Client: The target is a DUF1878 family protein from Sporosarcina: MNSNELFKMINQCVDELDFITARKYMEDNIELVKTHKHRLQRNAQDLFEFVLNSDGRRLTQSEIKVLHAINDYAVHFNIRSFKLMVKEHAGLVSREDTLTYLNQDARALLESMHIVSPIEE

The starting antibody Fv is: VH: QVQLVQSGAEVKKPGSSVKVSCKASGGTFSNFDINWVRQAPGQGLEWMGGIFPFNGNTNYAQKFQGRVTITADKSTSTAYMELSSLRSEDTAVYYCARRPGPGWNRPDALDVWGQGTTVTVSS VL: QSVLTQPPSASGTPGQRVTISCSGSSSIMDYLIINWYQQLPGTAPKLLIYDNNKRPSGVPDRFSGSKSGTSASLAISGLQSEDEADYYCAALDYFNSRWVFGGGIKLTVL

Predicted structure:
């Protein structure tokens, strides 16, 4: 896969909410992606920052409002807005420490869409 | 302007049920969350539950689960709260309140309140 | 014990600046977005502050909100006799999709 094909595939995976596959491509090609990060679309760059950093930092107020909105869309069955918010915040959603702040409806939706792996325990 | 107008005061006997109405005017009723909050005399505010009229989805405080039923009629822009098996401690003012839908530039708050409905449970 | 705790009362004199508090554990407060409600005697609550520190249209700028660490605060500058009311902090608990209210604080204007 040449570099144009790689970046196209990564951006497509993120657009399709296939973060597991997108992360695998990033991790397998980490130095190439790091050098050419500008070729990722904005939400794919967000996911890549998560790949580069095992971020244990405290959530910002803006990040908390995003988690609130995700939980809210799930409870209201607003699937379109749910998917848009998740796609725009791929890095936040992929953090293990933020998944414990998602309600049962939001976690079930993420798992059924194969966006994240099922939470153990 | 969105307004919420509630049904009138009620006097009930223990063991009976009460159904309070909340009629919305202005705005798009199906897009509001309608929440029910009660206040016993001299006490604070206590959330009971809410409904999203677009799809009829409800959420109830665990304390009231099994005794409270919240419904909505989109054709009349009216929400209802029914509390069954009434006891003297259910004597309170019952409010309905609107939450506008989620949004980055909207208040995520109960921004419009009904006038309240006094329910008295006496033996 | 409630998630949000308020002292039962506060007082001030006309023209004074008064601060009303609302507290919780530090882990809970980090995740809540605090609203404030004013309840005048015999009336329904009214939204005073949302998103920790924002005023809805029609609320005077002498009312201000803040949130830091384990607490949130409502400040009232230029206290007026009509400010005598009960004040509630509140939040939507996004994890459980439920509203939580502080116990309320009675403000007396002397």
């Amino acid at each position: 896969m040449n570099s144009n094909e790689l970046f196209k595939m990564i951006n497509q995976c993120v657009d399709e909410l296939d973060f597991i596959t997108a992360r695998k491509y990033m991790e397998d090609n980490i130095e190439l992606v790091k050098t050419h990060k500008h070729r990722l679309q904005r939400n794919a760059q967000d996911l890549f920052e998560f790949v580069l950093n095992s971020d244990g930092r405290r959530l910002t107020q803006s990040e908390i409002k995003v988690l609130h909105a995700i939980n809210d869309y799930a409870v209201h069955f607003n699937i379109r807005s749910f998917k848009l918010m998740v796609k725009e915040h791929a890095g936040l959603v992929s953090r293990e420490d933020t998944l414990t702040y998602l309600n049962q409806d939001a976690r079930a939706l993420l798992e059924s869409m194969h966006i994240v792996s099922p939470i153990e325990e | 302007q969105v307004q919420l107008v509630q049904s009138g005061a009620e006097v009930k006997k223990p063991g009976s049920s009460v159904k309070v109405s909340c009629k919305a005017s202005g705005g798009t009723f199906s897009n509001f969350d309608i929440n029910w909050v009660r206040q016993a005399p001299g006490q604070g505010l206590e959330w009971m539950g809410g409904i999203f009229p677009f799809n009829g989805n409800t959420n109830y405080a665990q304390k009231f689960q099994g005794r409270v039923t919240i419904t909505a009629d989109k054709s009349t822009s009216t929400a209802y709260m029914e509390l069954s098996s009434l006891r003297s401690e259910d004597t309170a003012v019952y409010y309905c309140a609107r939450r506008p839908g989620p949004g980055w530039n909207r208040p995520d708050a109960l921004d419009v309140w009904g006038q309240g409905t006094t329910v008295t449970v006496s033996s | 014990q409630s998630v949000l705790t308020q002292p039962p009362s506060a007082s001030g004199t006309p023209g004074q600046r008064v601060t009303i508090s609302c507290s919780g554990s530090s882990s809970i407060m980090d995740y809540l977005i605090i609203n404030w409600y004013q309840q005048l005697p015999g009336t329904a609550p009214k939204l005073l502050i949302y998103d920790n520190n924002k005023r809805p249209s029609g609320v005077p700028d002498r009312f201000s909100g803040s949130k830091s660490g384990t607490s949130a605060s409502l400040a009232i500058s230029g206290l007026q006799s009509e400010d005598e009311a009960d004040y509630y902090c509140a939040a939507l608990d996004y994890f459980n999709s439920r509203w939580v209210f502080g116990g309320g604080i009675k403000l007396t204007v002397l």

Consultant: Every structure and every effect on binding here is predicted by a model, not measured.

Client: With H: and L: marking the binder's heavy and light chains, each numbered sequentially, what does L:Y94S in CDR-L3 do?

Consultant: Predicted affinity increases, and this variant becomes the current lead. The starting design cannot be placed reliably on the target. The serine, however, hydrogen-bonds to and rests against target H68 and N71, with a backbone hydrogen bond to N103. A small polar side chain seems to fit better here than a ring.

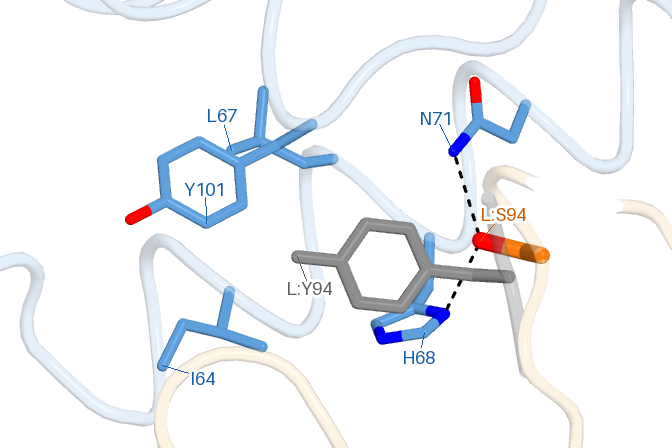
L:Y94S, with the old side chain gray, the new one orange, and target I64, L67, H68, N71 and Y101 blue. These views use one predicted model apiece and draw its polar contacts as dashes; a bond that most other predictions lack is treated as absent in the text.

Client: What about L:S97G, in the same loop?

Consultant: Predicted affinity holds about level, so the current lead stays. The serine only grazes target V75 and N103, and glycine makes no lasting contact. Packing of L:I33 against target I64 and of L:S94 against N71 also disappears, at no evident cost.

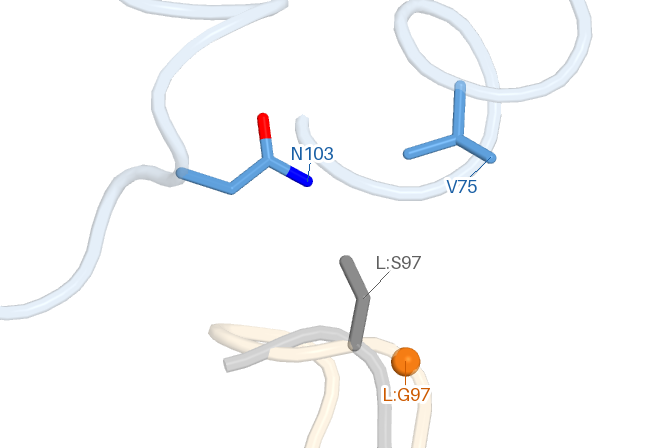
L:S97G beside target V75 and N103.

Client: And H:D33S in CDR-H1?

Consultant: It decreases predicted affinity and is dropped. The aspartate lies near the like charge of target D72, but it also touches and hydrogen-bonds to H76. With serine, the binding mode becomes uncertain, suggesting that the histidine contact outweighs any repulsion.

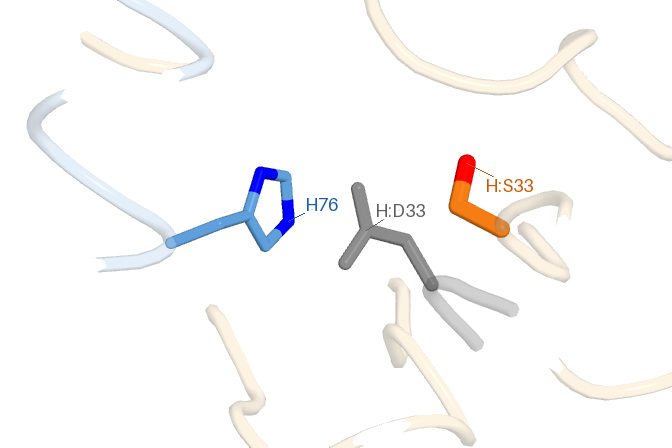
H:D33S with target H76.

Client: How does H:W104D in CDR-H3 fare?

Consultant: There is little change in predicted affinity, and the tryptophan stays. It lies against target K65, V66 and M85 and has a backbone hydrogen bond to Y73, whereas aspartate merely brushes Y73. A new contact between L:Y31 and target L59 might compensate, or the ring may contribute little.

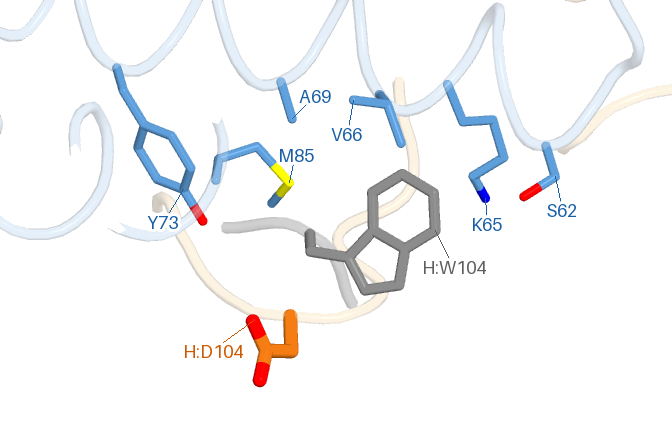
H:W104D among target S62, K65, V66, A69, Y73 and M85.

Client: What happens with L:Y31W and L:I33M together in CDR-L1?

Consultant: Predicted affinity increases, and both enter the current lead. Tryptophan keeps the tyrosine's packing against target H68 and Y101 and its backbone hydrogen bond to H68, while also reaching I64 and L67. Methionine retains only I64 of the isoleucine's partners, giving up K65 and H68. Meanwhile, target K65 gains a backbone hydrogen bond with H:R106 and no longer sits near the like-charged L:K54. The larger ring plausibly covers more hydrophobic helix surface, but neither substitution can be credited alone.

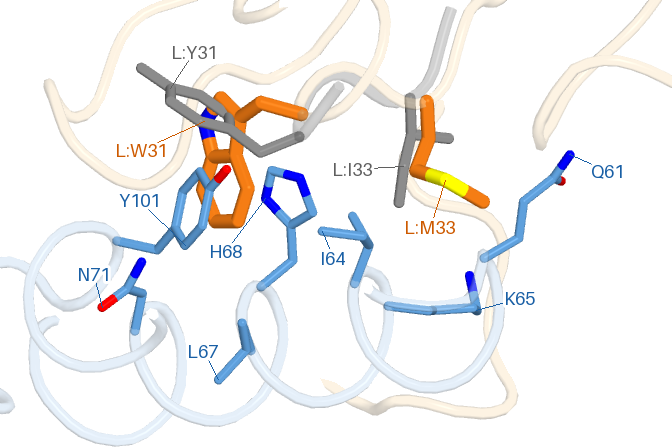
L:Y31W and L:I33M with target I64, K65, L67, H68 and Y101.

Client: And H:P102L in CDR-H3 combined with L:S94L?

Consultant: Predicted affinity decreases sharply, so neither is kept. In the current lead, the proline nestles against target D72, Y73 and H76, and the serine bonds to H68 and N71. The variant has no dependable placement. Leucine lacks both proline's rigidity and serine's hydroxyl, and either loss could be responsible.

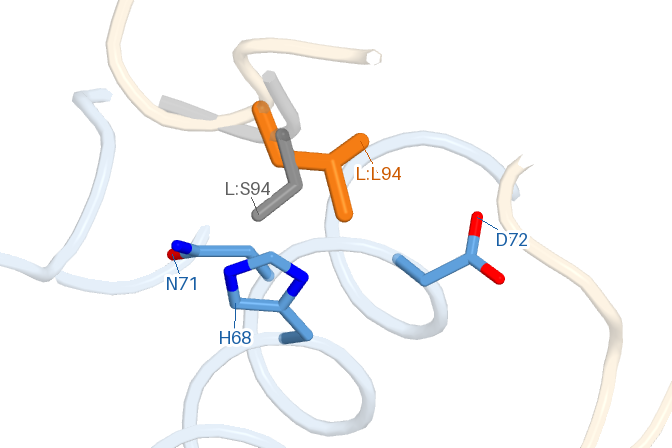
L:S94L with target H68, N71 and D72.

Client: What does H:F52H in CDR-H2 do?

Consultant: This substitution decreases predicted affinity, and phenylalanine remains. Both rings lean on target H76, and the variant even adds a contact between L:M33 and target Q61, so the contacts don't explain the decrease. Perhaps the site prefers a less polar ring.

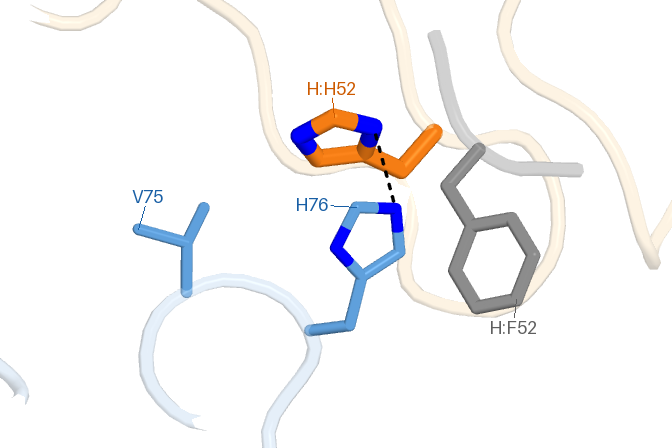
H:F52H beside target V75 and H76.

Client: How about L:S94K?

Consultant: The result is a large decrease in predicted affinity, so serine stays. Its hydrogen bonds to target H68 and N71 give way to a complex that cannot be modelled with confidence. Lysine can donate hydrogen bonds too, but it is probably too long for this spot, and its charge may be costly to bury.

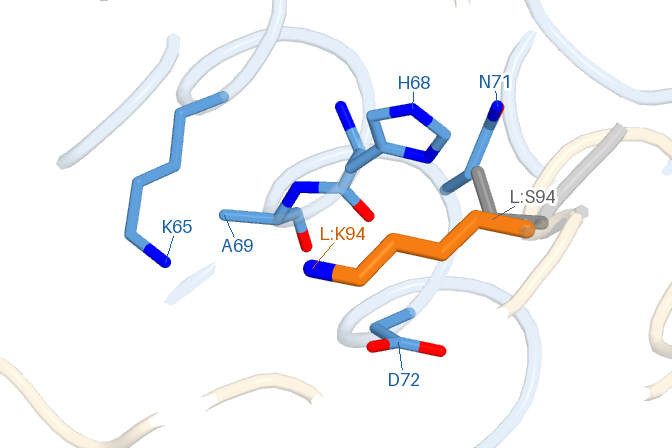
L:S94K laid onto the earlier design's pose, with target K65, H68, A69, N71 and D72.

Client: And H:W104E?

Consultant: Predicted affinity is essentially unchanged, and the current lead stands. Here the tryptophan packs only against target M85, while glutamate makes a backbone hydrogen bond to Y73 instead. Backbone-mediated bonds from H:N55 to target H76 and from H:R106 to K65 are lost. With both acidic replacements tolerated, the ring looks dispensable.

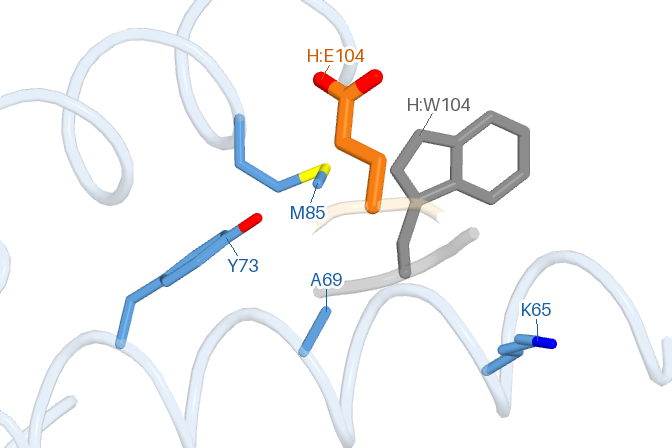
H:W104E with target K65, A69, Y73 and M85.

Client: What comes of L:S97D?

Consultant: Predicted affinity decreases steeply, and the variant is set aside. The serine just skims target V75 and N103, yet with aspartate no reliable complex emerges. Since glycine is tolerated, the likely trouble is added charge or bulk, rather than the missing hydroxyl. A position can contribute little and still be restrictive.

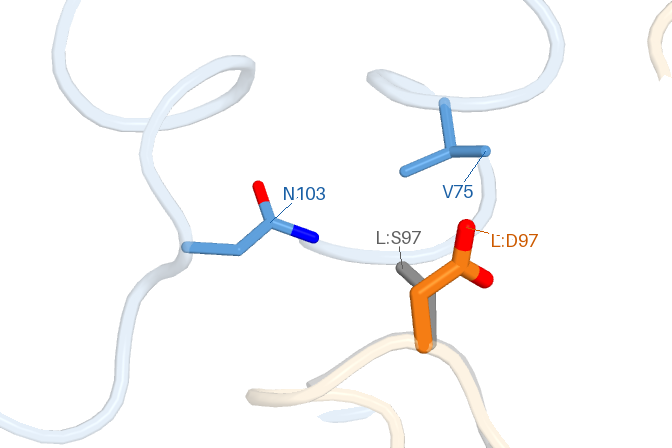
L:S97D superimposed on the earlier design's pose, with target V75 and N103.

Client: What about H:R99H in CDR-H3?

Consultant: It greatly decreases predicted affinity, so arginine is retained. The arginine forms a salt bridge with target D72, and the variant has no well-defined binding mode. Histidine is shorter and mostly neutral, so it probably cannot replace that pairing.

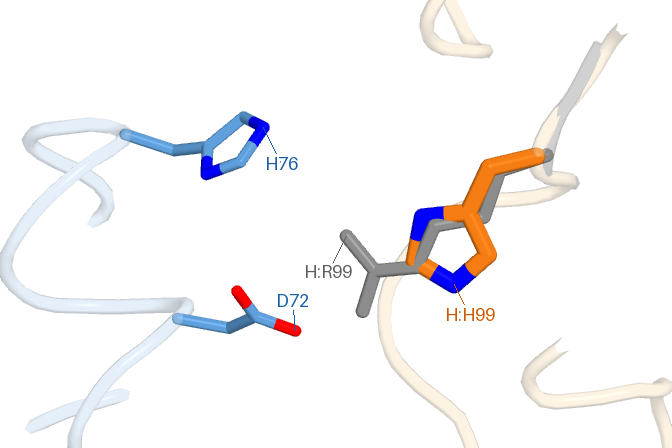
H:R99H laid onto the earlier design's pose, with target D72 and H76.

Client: And L:L92Y in CDR-L3?

Consultant: Predicted affinity increases, making this the current lead. The contacts offer no clear reason: leucine and tyrosine both make only glancing contact with target H68 and D72. The other shifts even look unfavorable, as L:K54 returns near target K65 and the backbone-mediated bonds of H:N55 and H:R106 are lost. Tyrosine might support the loop's shape, but that is conjecture.

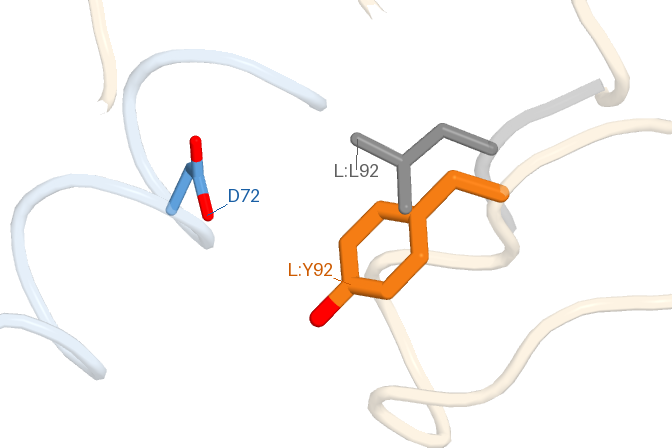
L:L92Y with target D72.

Client: What does L:S94Y, restoring the starting residue, do in this background?

Consultant: Predicted affinity decreases markedly, and serine is kept. Tyrosine sits against target H68 and D72 and preserves the backbone hydrogen bond to N103, but loses the serine's bonds to H68 and N71. L:N52 also loses its hydrogen bond to target Q61. The ring presumably carries its hydroxyl too far out to serve the serine's partners.

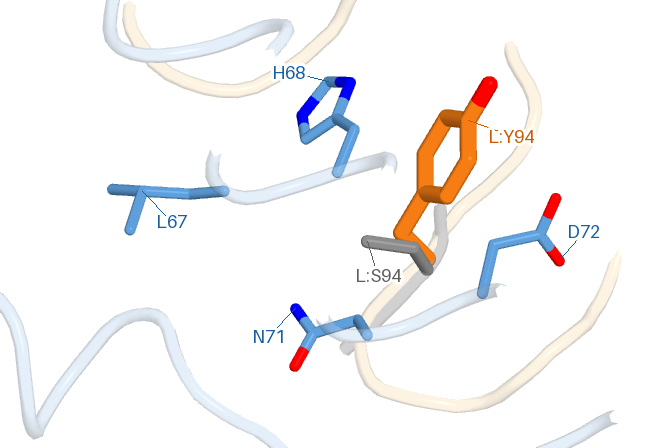
L:S94Y with target L67, H68, N71 and D72.

Client: And L:S94T?

Consultant: Threonine increases predicted affinity and joins the current lead. It reproduces the serine's hydrogen bonds and packing with target H68 and N71, along with the backbone bond to N103. Identical contacts leave the gain unexplained, though the extra methyl may fill space or steady the hydroxyl.

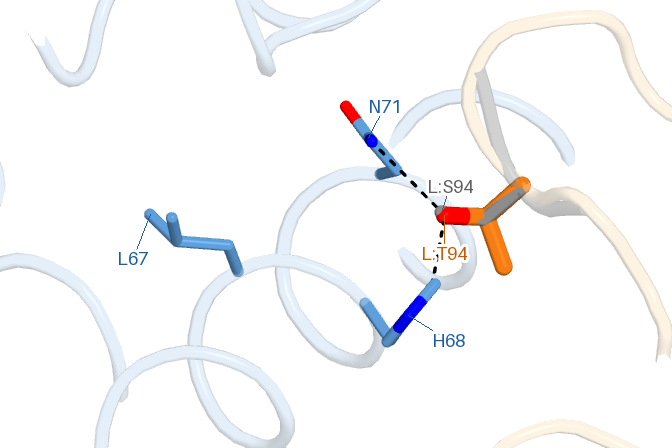
L:S94T with target L67, H68 and N71.

Client: How does L:D51E in CDR-L2 fare?

Consultant: Predicted affinity barely moves, so aspartate stays. Both acids form a salt bridge with target K65, and the longer glutamate also packs against it. H:W104 gains backbone hydrogen bonds to target K65 and Y73, and L:M33 meets H68, while L:D30 loses its backbone bond to Q61. The charge pairing appears to work at either length.

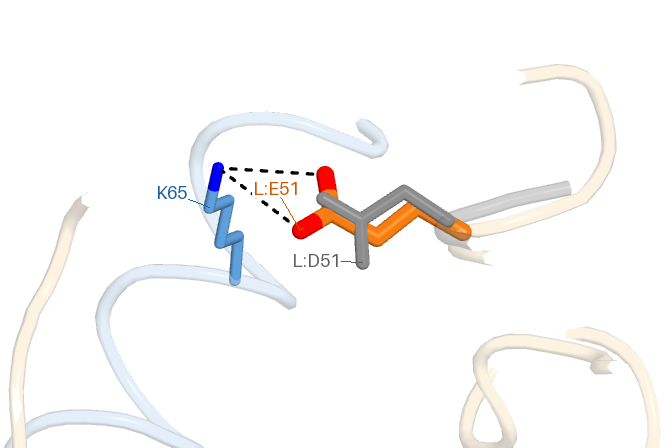
L:D51E with target K65.

Client: Which design is best overall?

Consultant: The one carrying L:Y31W, L:I33M, L:L92Y and L:Y94T, with the heavy chain unchanged. Its predicted affinity is far above the start's, and its interface is modelled with confidence: VH: QVQLVQSGAEVKKPGSSVKVSCKASGGTFSNFDINWVRQAPGQGLEWMGGIFPFNGNTNYAQKFQGRVTITADKSTSTAYMELSSLRSEDTAVYYCARRPGPGWNRPDALDVWGQGTTVTVSS VL: QSVLTQPPSASGTPGQRVTISCSGSSSIMDWLMINWYQQLPGTAPKLLIYDNNKRPSGVPDRFSGSKSGTSASLAISGLQSEDEADYYCAAYDTFNSRWVFGGGIKLTVL

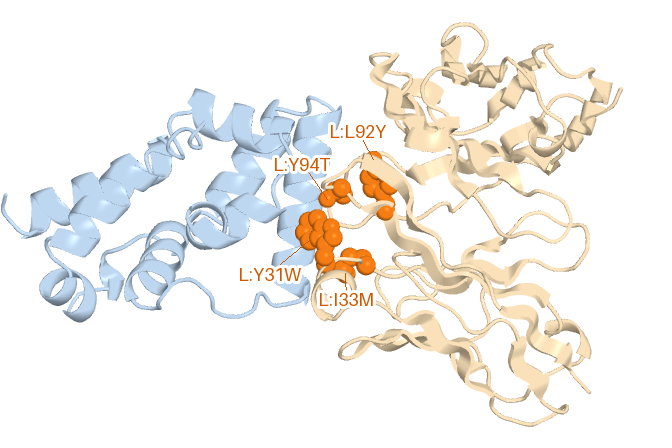
The whole final complex, with the target pale blue, the binder pale orange and the side chains that differ from the start as orange spheres.

Client: So what does this target want from a binder?

Consultant: The predictions favor a grip along the helical stretch from target Q61 to H76. At L:94, they favor a small hydroxyl side chain, threonine ahead of serine, bonding to target H68 and N71. Nearby, L:W31 covers target I64, L67 and Y101, though its benefit is seen only together with L:M33. Tyrosine is preferred to leucine at L:92, for unclear reasons.

On the heavy chain, the predictions favor the positive H:R99 opposite target D72, with the acidic H:D33 and aromatic H:F52 against target H76. H:P102 packs there too, but is never changed alone. An acid at L:51 pairs with target K65. The salt bridge from L:D30 to target R58 and the packing of L:F95 against Y101, L102 and N103 are modelled but untested, while H:W104 tolerates acidic replacements despite its contacts.

The predictions argue against tyrosine or lysine at L:94, aspartate at L:97, serine at H:33, histidine at H:52 or H:99, and the paired leucines at H:102 and L:94.